Client: This target, a DUF7674 domain-containing protein from Bacteroidota, offers a helical surface where greasy and aromatic side chains sit among acids, with a few lysines at the edges. A binder has to bury the first group while answering the charges of the second. Which side chains manage both? Here are the sequences for a nanobody starting point.

Target: MENNNWTNLNNNKIKPKEFFSELTIEFPDLKTEIENQDYKMVHFRMEFFSDYNILQIKTKNITELKRCFDFQETRIEKLNSDLINALNVSYCESLLLGECAKEMTEIIKLMPPKLKKIYVEYEEYYNGLRKS
Starting nanobody: QVQLQESGGGLVQAGGSLRLSCAASGSLSGFGSLGWYRQAPGKEREQVAGIFRSGVTDYADSVKGRFTISRDNDTVYLQMNSLKPEDTAVYYCAAKPIINESLRIGVYYWGQGTQVTVSS

This is the structural model for those sequences.
């Protein structure tokens, strides 16, 4: 790819507005909270989805949790840079440090491969910061 | 039972600056994200800025480049520059707990709010 590569990649990528529109269609319970937020506040919008995932973990709704993981998994390669950043520091961090932190040893086993890789890499990154 | 109290609001001319502070009655170490919201009369409360445990910040498009959120231990700040009349609102500090025993989505602890009025 030449000088147009990053322009073309952005044009072919899912942007935050589209991502959260698709999310609220698939997960209607999130619609009100997400749509009340500025679509450019990607981290806050992602935090609501993280809360929803944590709810499924705490209530042991494994079927719904897998739907959440699959939603992320099928989109990971299409996310623009804003969404990739939010996936790490809003979504993965919430799982790593939130109410479900002690459950994550078992919950990781339910993650599809691309999502699991991102989560594990973020966990390693975060643990590296703590040791500094 | 953390309590949040905003300060630093007031009346300012367009183009001016204000610095809001949010003091916590307890430790903010148990919170994942901290933020500022605002509500203008007759409008819904909207997110303005957030700061996450990682240090990442997030801003509404309408304030990006003009507002800066920061944190110093148990105090959260919002530096507001180049203020416009459209920024007139009650500004609220909010903290999202890392541990949420209510099993509800979007649970935040809220301050009482501080009025910001920007005159033209």
């Amino acid at each position: 790819m030449e000088n147009n590569n990053w322009t073309n990649l952005n044009n072919n990528k899912i942007k935050p507005k589209e991502f959260f529109s698709e999310l609220t269609i698939e997960f209607p319970d999130l619609k009100t909270e997400i749509e009340n937020q500025d679509y450019k506040m990607v981290h806050f919008r992602m935090e609501f989805f993280s809360d929803y995932n944590i709810l499924q973990i705490k209530t042991k709704n494994i079927t719904e949790l897998k739907r959440c993981f699959d939603f992320q998994e099928t989109r990971i390669e299409k996310l623009n840079s804003d969404l990739i950043n939010a996936l790490n520091v809003s979504y993965c961090e919430s799982l790593l440090l939130g109410e479900c932190a002690k459950e994550m040893t078992e919950i990781i086993k339910l993650m599809p491969p691309k999502l699991k890789k991102i989560y594990v890499e973020y966990e390693e990154y975060y643990n590296g910061l703590r040791k500094s | 039972q953390v309590q949040l109290q905003e300060s630093g609001g007031g009346l300012v001319q367009a183009g001016g600056s204000l610095r809001l502070s949010c003091a916590a009655s307890g430790s903010l170490s148990g919170f994942g994200s901290l933020g500022w919201y605002r509500q203008a009369p007759g409008k819904e409360r909207e997110q303005v800025a957030g700061i996450f445990r990682s240090g990442v910040t997030d801003y509404a498009d309408s304030v990006k480049g003009r507002f800066t959120i920061s944190r110093d231990n148990d105090t959260v700040y919002l530096q507001m520059n180049s203020l416009k009349p459209e920024d007139t609102a009650v500004y609220y500090c909010a903290a999202k707990p890392i541990i949420n025993e209510s099993l509800r989505i979007g649970v935040y602890y809220w301050g009482q709010g501080t009025q910001v009025t920007v005159s033209s």

Consultant: Number both chains sequentially, not by an antibody scheme. Nothing here is measured: the structures are modelled, and each effect is called from a structure prediction model's score for the interface. In the starting model, CDR2 covers the target's H43 and F44, with the binder's D58 hydrogen-bonding to backbone there. K96 in CDR3 pairs with the target's D51, and I105 packs around its L55.

Client: Begin in CDR3, with I to D at position 99. What happens?

Consultant: It outperforms the starting design in silico and becomes the working design. I99 packs on the target's E99; D99 hardly touches it. The S102 backbone gains a hydrogen bond to target K58, while Q47 loses one to target Q37. An acid beside an acid shouldn't attract, so the contacts don't clearly explain the gain.

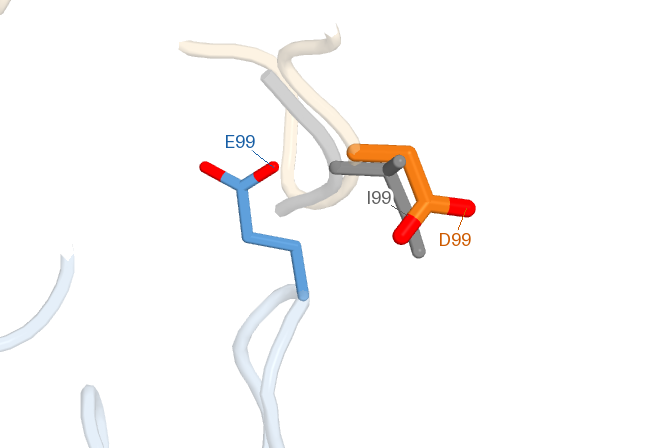
I to D at position 99, with the old side chain in gray, the new one in orange and the target's E99 in blue. Throughout, dashed lines are the polar contacts of just the one model drawn; the text counts only contacts that most of the models share.

Client: Staying in CDR3, what about L to I at position 103 with G to Q at position 106?

Consultant: The pair underperforms in silico, so the working design stands. L103 packs on the target's L55, but I103 makes only slight contact there, and neighbouring I105 loses L55 too. Q106 does pack on target F48, and K96 gains a salt bridge with target E47. Lost greasy contact around L55 may outweigh those gains, though the two mutations can't be separated.

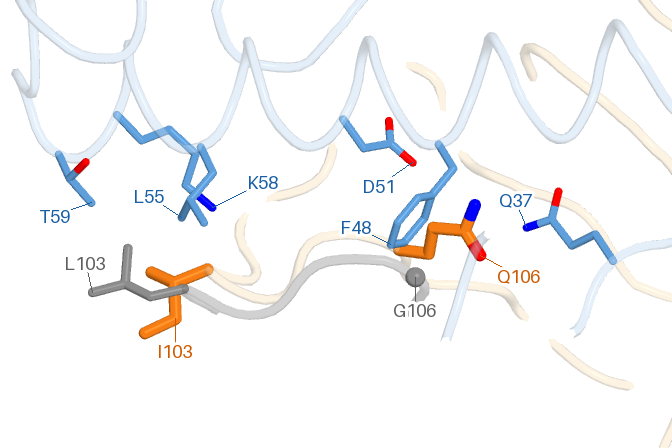
L to I at position 103 and G to Q at position 106, near the target's F48, L55 and K58.

Client: In CDR2, G50 sits close to the target's M41 and F44. How does G to Y at position 50 do?

Consultant: It underperforms by a wide margin in silico and is dropped. Y50 packs on and hydrogen-bonds to target E47, which looks attractive in isolation. But F52 loses its packing on F44, V56 loses H43, and D58 loses a hydrogen bond to the V42 backbone. The likely reason is size: a bulky ring where there was no side chain disturbs its neighbours.

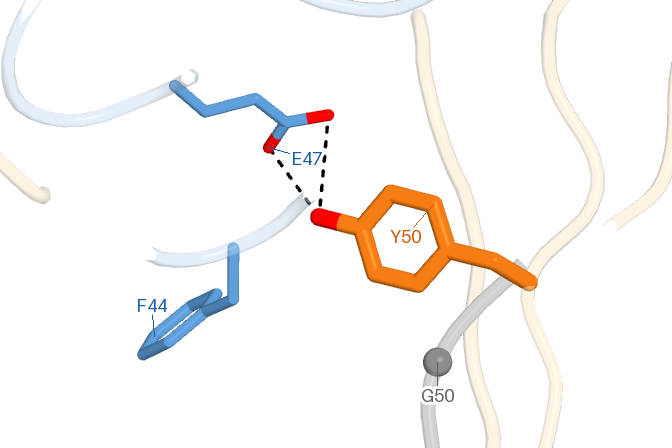
G to Y at position 50, beside the target's F44 and E47.

Client: Then I to S at position 98, in CDR3?

Consultant: This one underperforms in silico, and the working design is unchanged. I98 packs on the target's G98. S98 gives that up for a backbone-to-backbone hydrogen bond with target E99, and A60 loses its packing on D38. Probably the small polar side chain buries less surface than isoleucine.

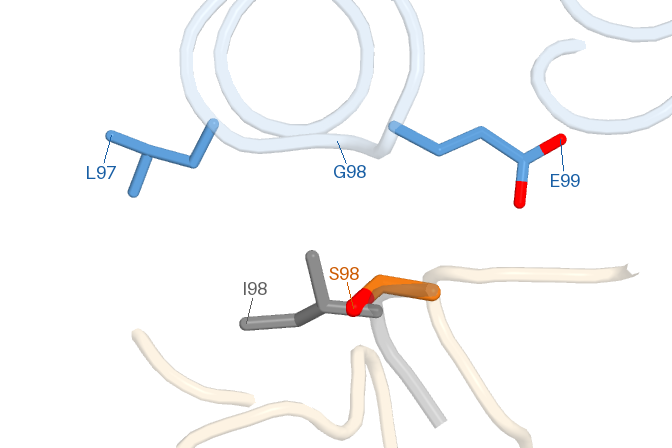
I to S at position 98, near the target's L97, G98 and E99.

Client: Now two at once: S to D at position 33 in CDR1, and D to S at position 58 in CDR2.

Consultant: That design underperforms badly in silico and isn't kept. In the working design, S33 packs on target F44 and hydrogen-bonds to E47, while D58 packs on M41, H43 and F44 and hydrogen-bonds to the backbone of V42, H43 and F44. The double mutant has no reliably predicted pose, so there are no new contacts to read. Placing an acid near E47 and removing one at 58 are both plausible faults, but neither is isolated.

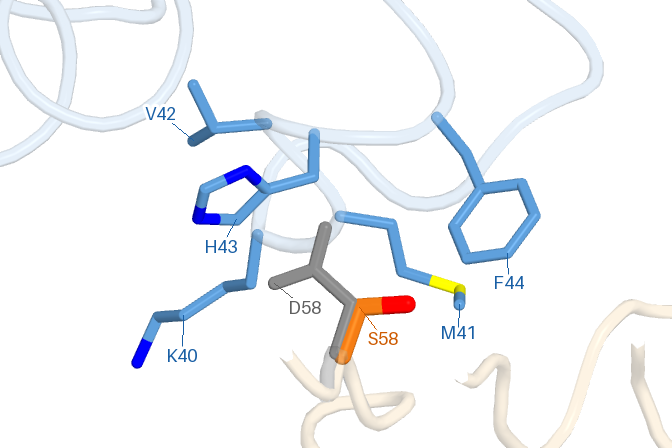
D to S at position 58, with the variant laid onto the earlier design's pose, near the target's M41, V42, H43 and F44.

Client: What does F to P at position 52 do in CDR2?

Consultant: It underperforms in silico, leaving the working design in place. F52 packs on the target's H43, F44, E47 and S90; P52 keeps only F44. D58 also loses its packing on F44. S54 gains packing on V89 and K96 a salt bridge with E47, but the smaller proline probably covers too little of the site.

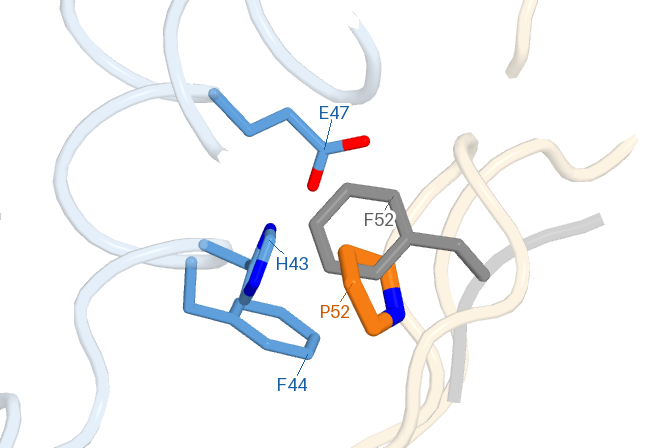
F to P at position 52, with the old binder laid onto the new pose, near the target's H43, F44 and E47.

Client: And R to Q at position 53 with Y to L at position 59, also in CDR2?

Consultant: The design performs on a par with the working design in silico, so nothing is carried forward. R53 packs on target L97, and Q53 only grazes L97 and E93. Y59 has slight contact with K40 and M41, and L59 has slight contact with M41 alone. Q47 and S54 each gain a hydrogen bond, to D38 and E93, while A60 loses packing on D38. Small losses and gains may simply balance.

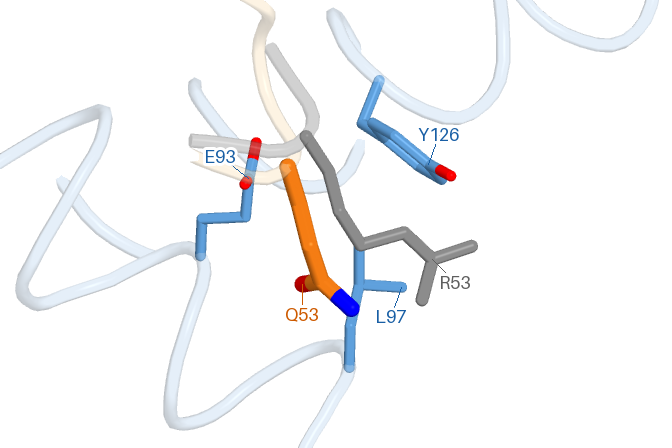
R to Q at position 53, near the target's E93 and L97.

Client: Back to CDR3: E to D at position 101, together with I to A at position 105?

Consultant: Together they underperform heavily in silico and are discarded. D101 forms a salt bridge with target K58, though it also sits near the like-charged E99. I105 packs on F48, D51, Y52 and L55, whereas A105 only brushes E33. N100 and S102 also lose backbone hydrogen bonds to K58. Losing the large greasy side chain at 105 is the likelier cause, but the pairing leaves that unproven.

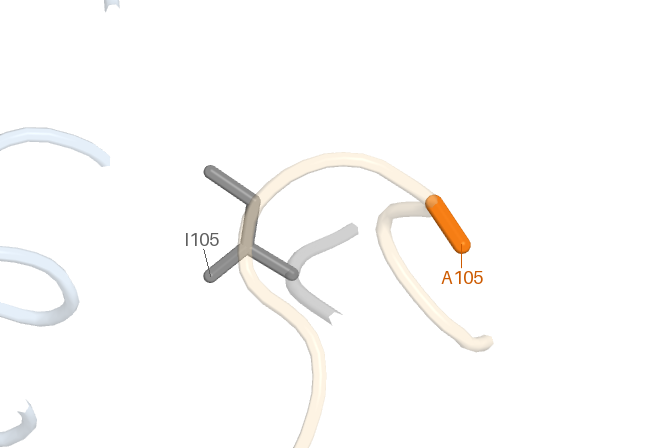
I to A at position 105, with the old binder laid onto the new pose; no target residue lies close enough to be drawn.

Client: S to G at position 33 with S to E at position 102, then?

Consultant: In silico the pair underperforms, and the working design stays. G33 has no side chain to keep S33's packing on F44 or its hydrogen bond to E47. E102 still makes the backbone hydrogen bond to K58. I105 loses F48 and L55, and D99 now packs against the like-charged target E99. Serine's missing contacts may matter, but E102 could contribute too.

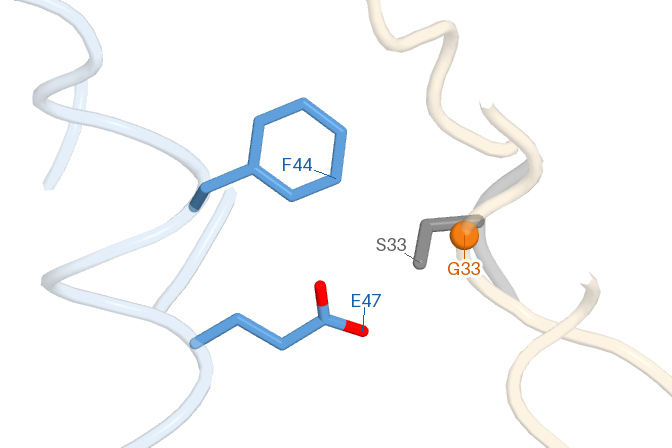
S to G at position 33, near the target's F44 and E47.

Client: D to E at position 58 and I to L at position 105 are both conservative swaps. Do they register?

Consultant: Yes, they outperform the working design in silico, and both carry forward. E58 keeps D58's hydrogen bonds to the backbone of V42, H43 and F44, and packs on V42 as well as M41 and H43. L105 holds the same four neighbours as I105: F48, D51, Y52 and L55. The longer acid may reach this stretch a little better, but credit can't be divided between the two.

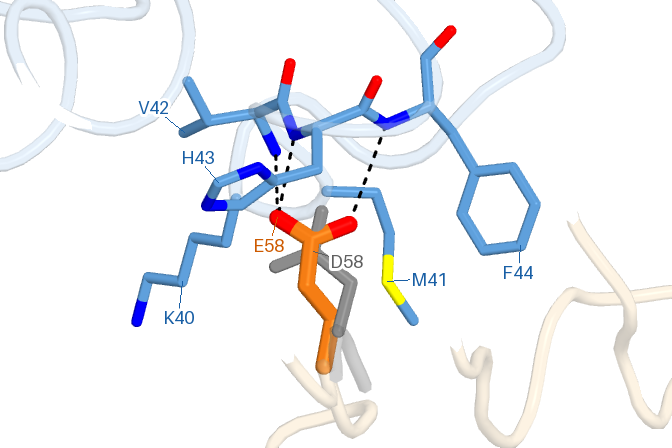
D to E at position 58, along the target's M41, V42, H43 and F44.

Client: On that new background, N to E at position 100 in CDR3 with Y to R at position 108?

Consultant: The combination underperforms by a large margin in silico and goes no further. E100 packs on and forms a salt bridge with target K58, and R108 forms one with E47; N100 and Y108 make only slight contact there. Yet L103 loses its packing on L55 and T59. Two sensible charge pairs evidently don't guarantee a better predicted interface, perhaps because greasy contact is lost.

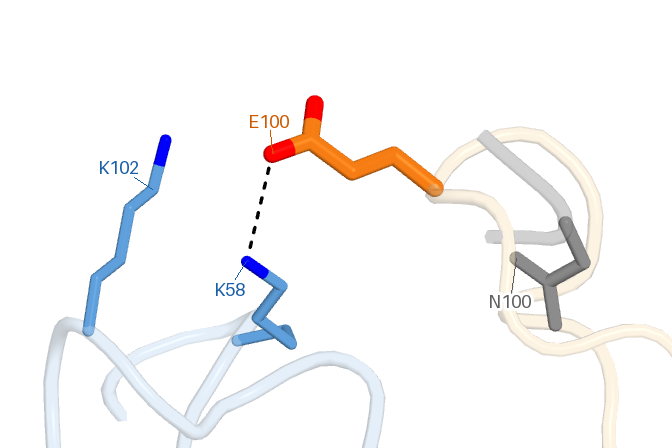
N to E at position 100, with the old binder laid onto the new pose, near the target's K58 and K102.

Client: F to L at position 52 and V to I at position 56 reshape CDR2's greasy face. How does that fare?

Consultant: It outperforms in silico, and both mutations join the working design. L52 keeps F52's packing on H43, F44 and E47, while I56 holds H43 and adds V89. S33 gains packing on F44, and Q47 gains hydrogen bonds to N36 and Q37, though R53 loses E93. Slightly more greasy bulk at 56 may help, but the two mutations arrive together.

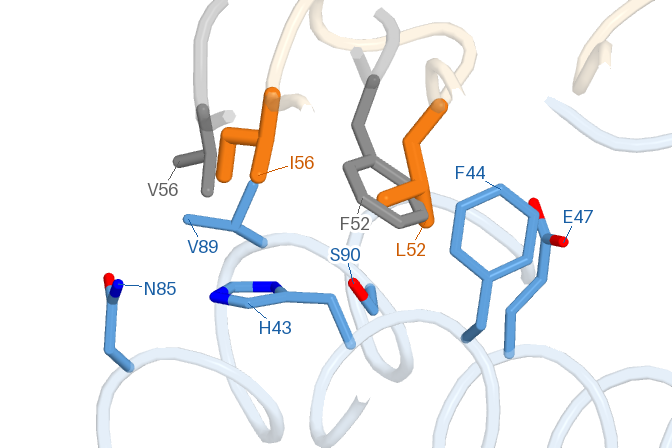
F to L at position 52 and V to I at position 56, near the target's H43, F44, E47 and V89.

Client: With acids so near CDR1, consider S to K at position 33, alongside N to E at position 100.

Consultant: That underperforms in silico, so the working design holds. K33 forms salt bridges with E47 and D51, but K96 loses both its packing on and its salt bridge with E47. E100 gives up N100's backbone hydrogen bonds to K58 and E99. The new lysine may be competing with K96, though E100 clouds the verdict.

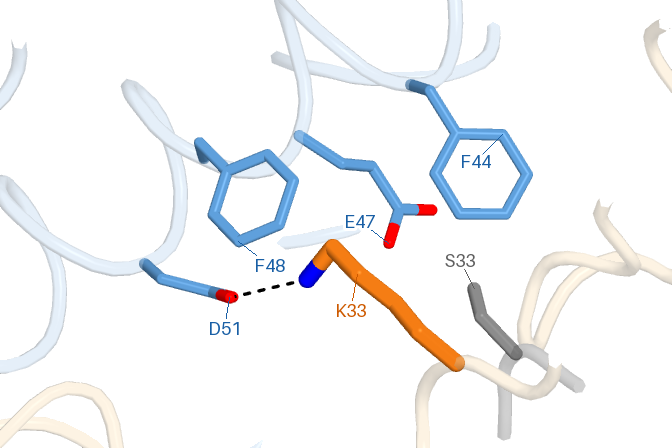
S to K at position 33, near the target's F44, E47, F48 and D51.

Client: The same S to K at position 33, now with L to T at position 103?

Consultant: Again the design underperforms in silico and is set aside. K33 bridges D51, and K96 once more loses E47. L103 packs on K58 and T59; the smaller, more polar T103 keeps only T59. Either change could be to blame.

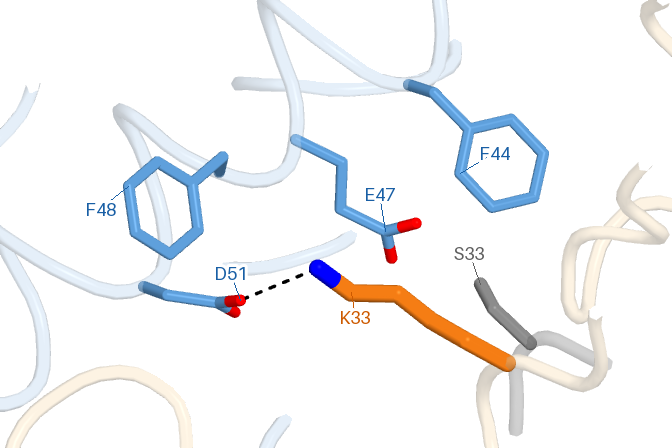
S to K at position 33, in the design that also carries T103, near the target's F44, E47 and D51.

Client: What about G to R at position 50 with G to Q at position 106?

Consultant: It falls far below the working design in silico and is rejected. No trustworthy pose emerges, so the contacts can't say why. Arginine's bulk in place of G50 is a reasonable suspect, but Q106 is there as well.

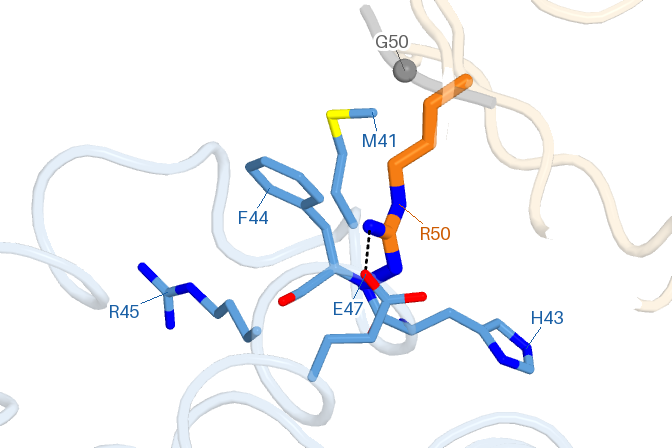
G to R at position 50, near the target's M41, H43, F44 and E47.

Client: Take S to K at position 33 by itself, then.

Consultant: Alone, it still underperforms in silico, so S33 stays. K33 packs on F44 and E47 and bridges both E47 and D51, but K96 loses its packing and salt bridge at E47. This isolates the lysine: the likely problem is that it takes over an acid K96 already serves, adding little net benefit.

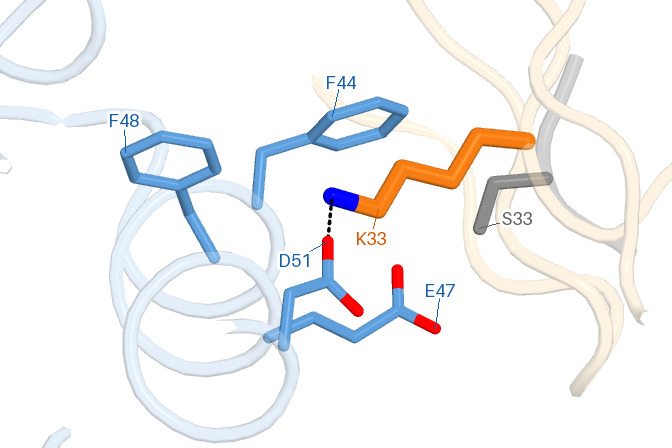
S to K at position 33 as a single mutation, near the target's F44, E47 and D51.

Client: And G to F at position 50 with Y to M at position 59?

Consultant: This underperforms strongly in silico and isn't adopted. F50 packs on F44, but E58 loses its own packing there, Q47 loses its hydrogen bond with N36, and A60 loses D38. M59, like Y59, makes only slight contact. Crowding by the ring at 50 is the likelier cause, though not a proven one.

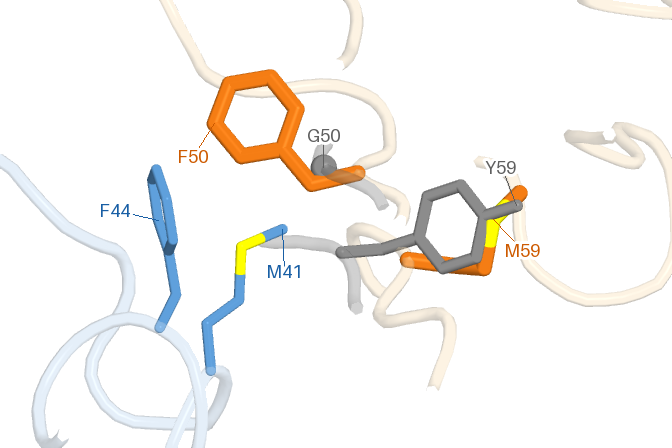
G to F at position 50 and Y to M at position 59, near the target's M41 and F44.

Client: S to R at position 33 with L to V at position 52?

Consultant: The pair underperforms by a wide margin in silico, and the working design remains as it was. R33 bridges E47 and D51, while V52 still packs on H43, F44 and E47. Elsewhere, E58 loses F44, K96 loses packing on E47, and Q47 loses its hydrogen bond to Q37. A second cation beside K96 may again disturb what was there, but V52 may share the blame.

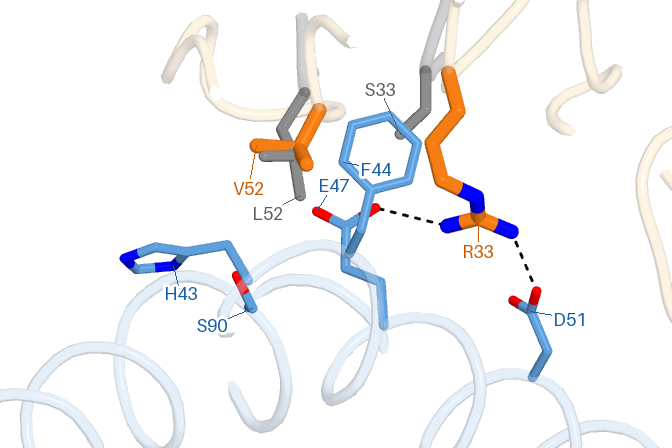
S to R at position 33 and L to V at position 52, near the target's H43, F44, E47 and D51.

Client: So which design is best overall?

Consultant: The one carrying D99, E58, L105, L52 and I56. It far outperforms the starting design in silico, with a confidently predicted interface. Whether it binds in reality is unknown.

Best design: QVQLQESGGGLVQAGGSLRLSCAASGSLSGFGSLGWYRQAPGKEREQVAGILRSGITEYADSVKGRFTISRDNDTVYLQMNSLKPEDTAVYYCAAKPIDNESLRLGVYYWGQGTQVTVSS

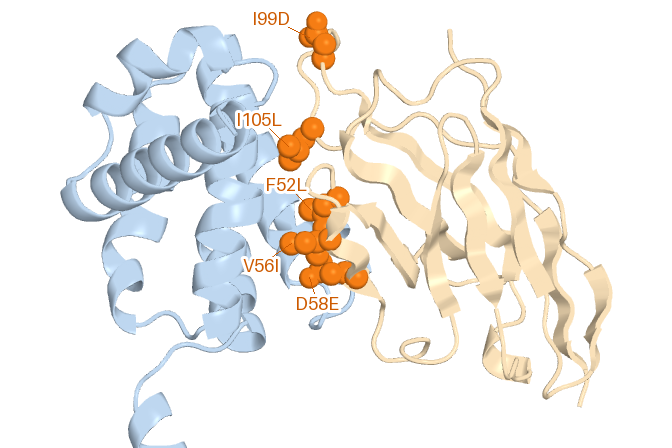
The whole final complex, target in pale blue and binder in pale orange, with the side chains that differ from the start as orange spheres.

Client: What, then, does this target want from a binder?

Consultant: The predictions favor a greasy CDR2 face over H43, F44 and V89: leucine at 52 and isoleucine at 56, though these were only tested together. Proline at 52 does worse. At 58 they favor an acid that hydrogen-bonds to the V42–F44 backbone; glutamate came in alongside L105, so its own share is unknown.

In CDR3, K96 answers E47 and D51, while L105 fills the pocket around F48, D51 and Y52. Keep isoleucine at 98 and, more tentatively, leucine at 103 and asparagine at 100, whose replacements were never tested alone. Aspartate at 99 helps by itself, for reasons the contacts leave open.

Keep S33 small and polar: lysine there fails even alone, and glycine, aspartate and arginine all appear in weaker designs. Above all, leave G50 bare. Tyrosine alone costs a great deal, and the designs with phenylalanine or arginine fare just as poorly. The broader lesson is that a new contact counts only if the neighbours keep theirs.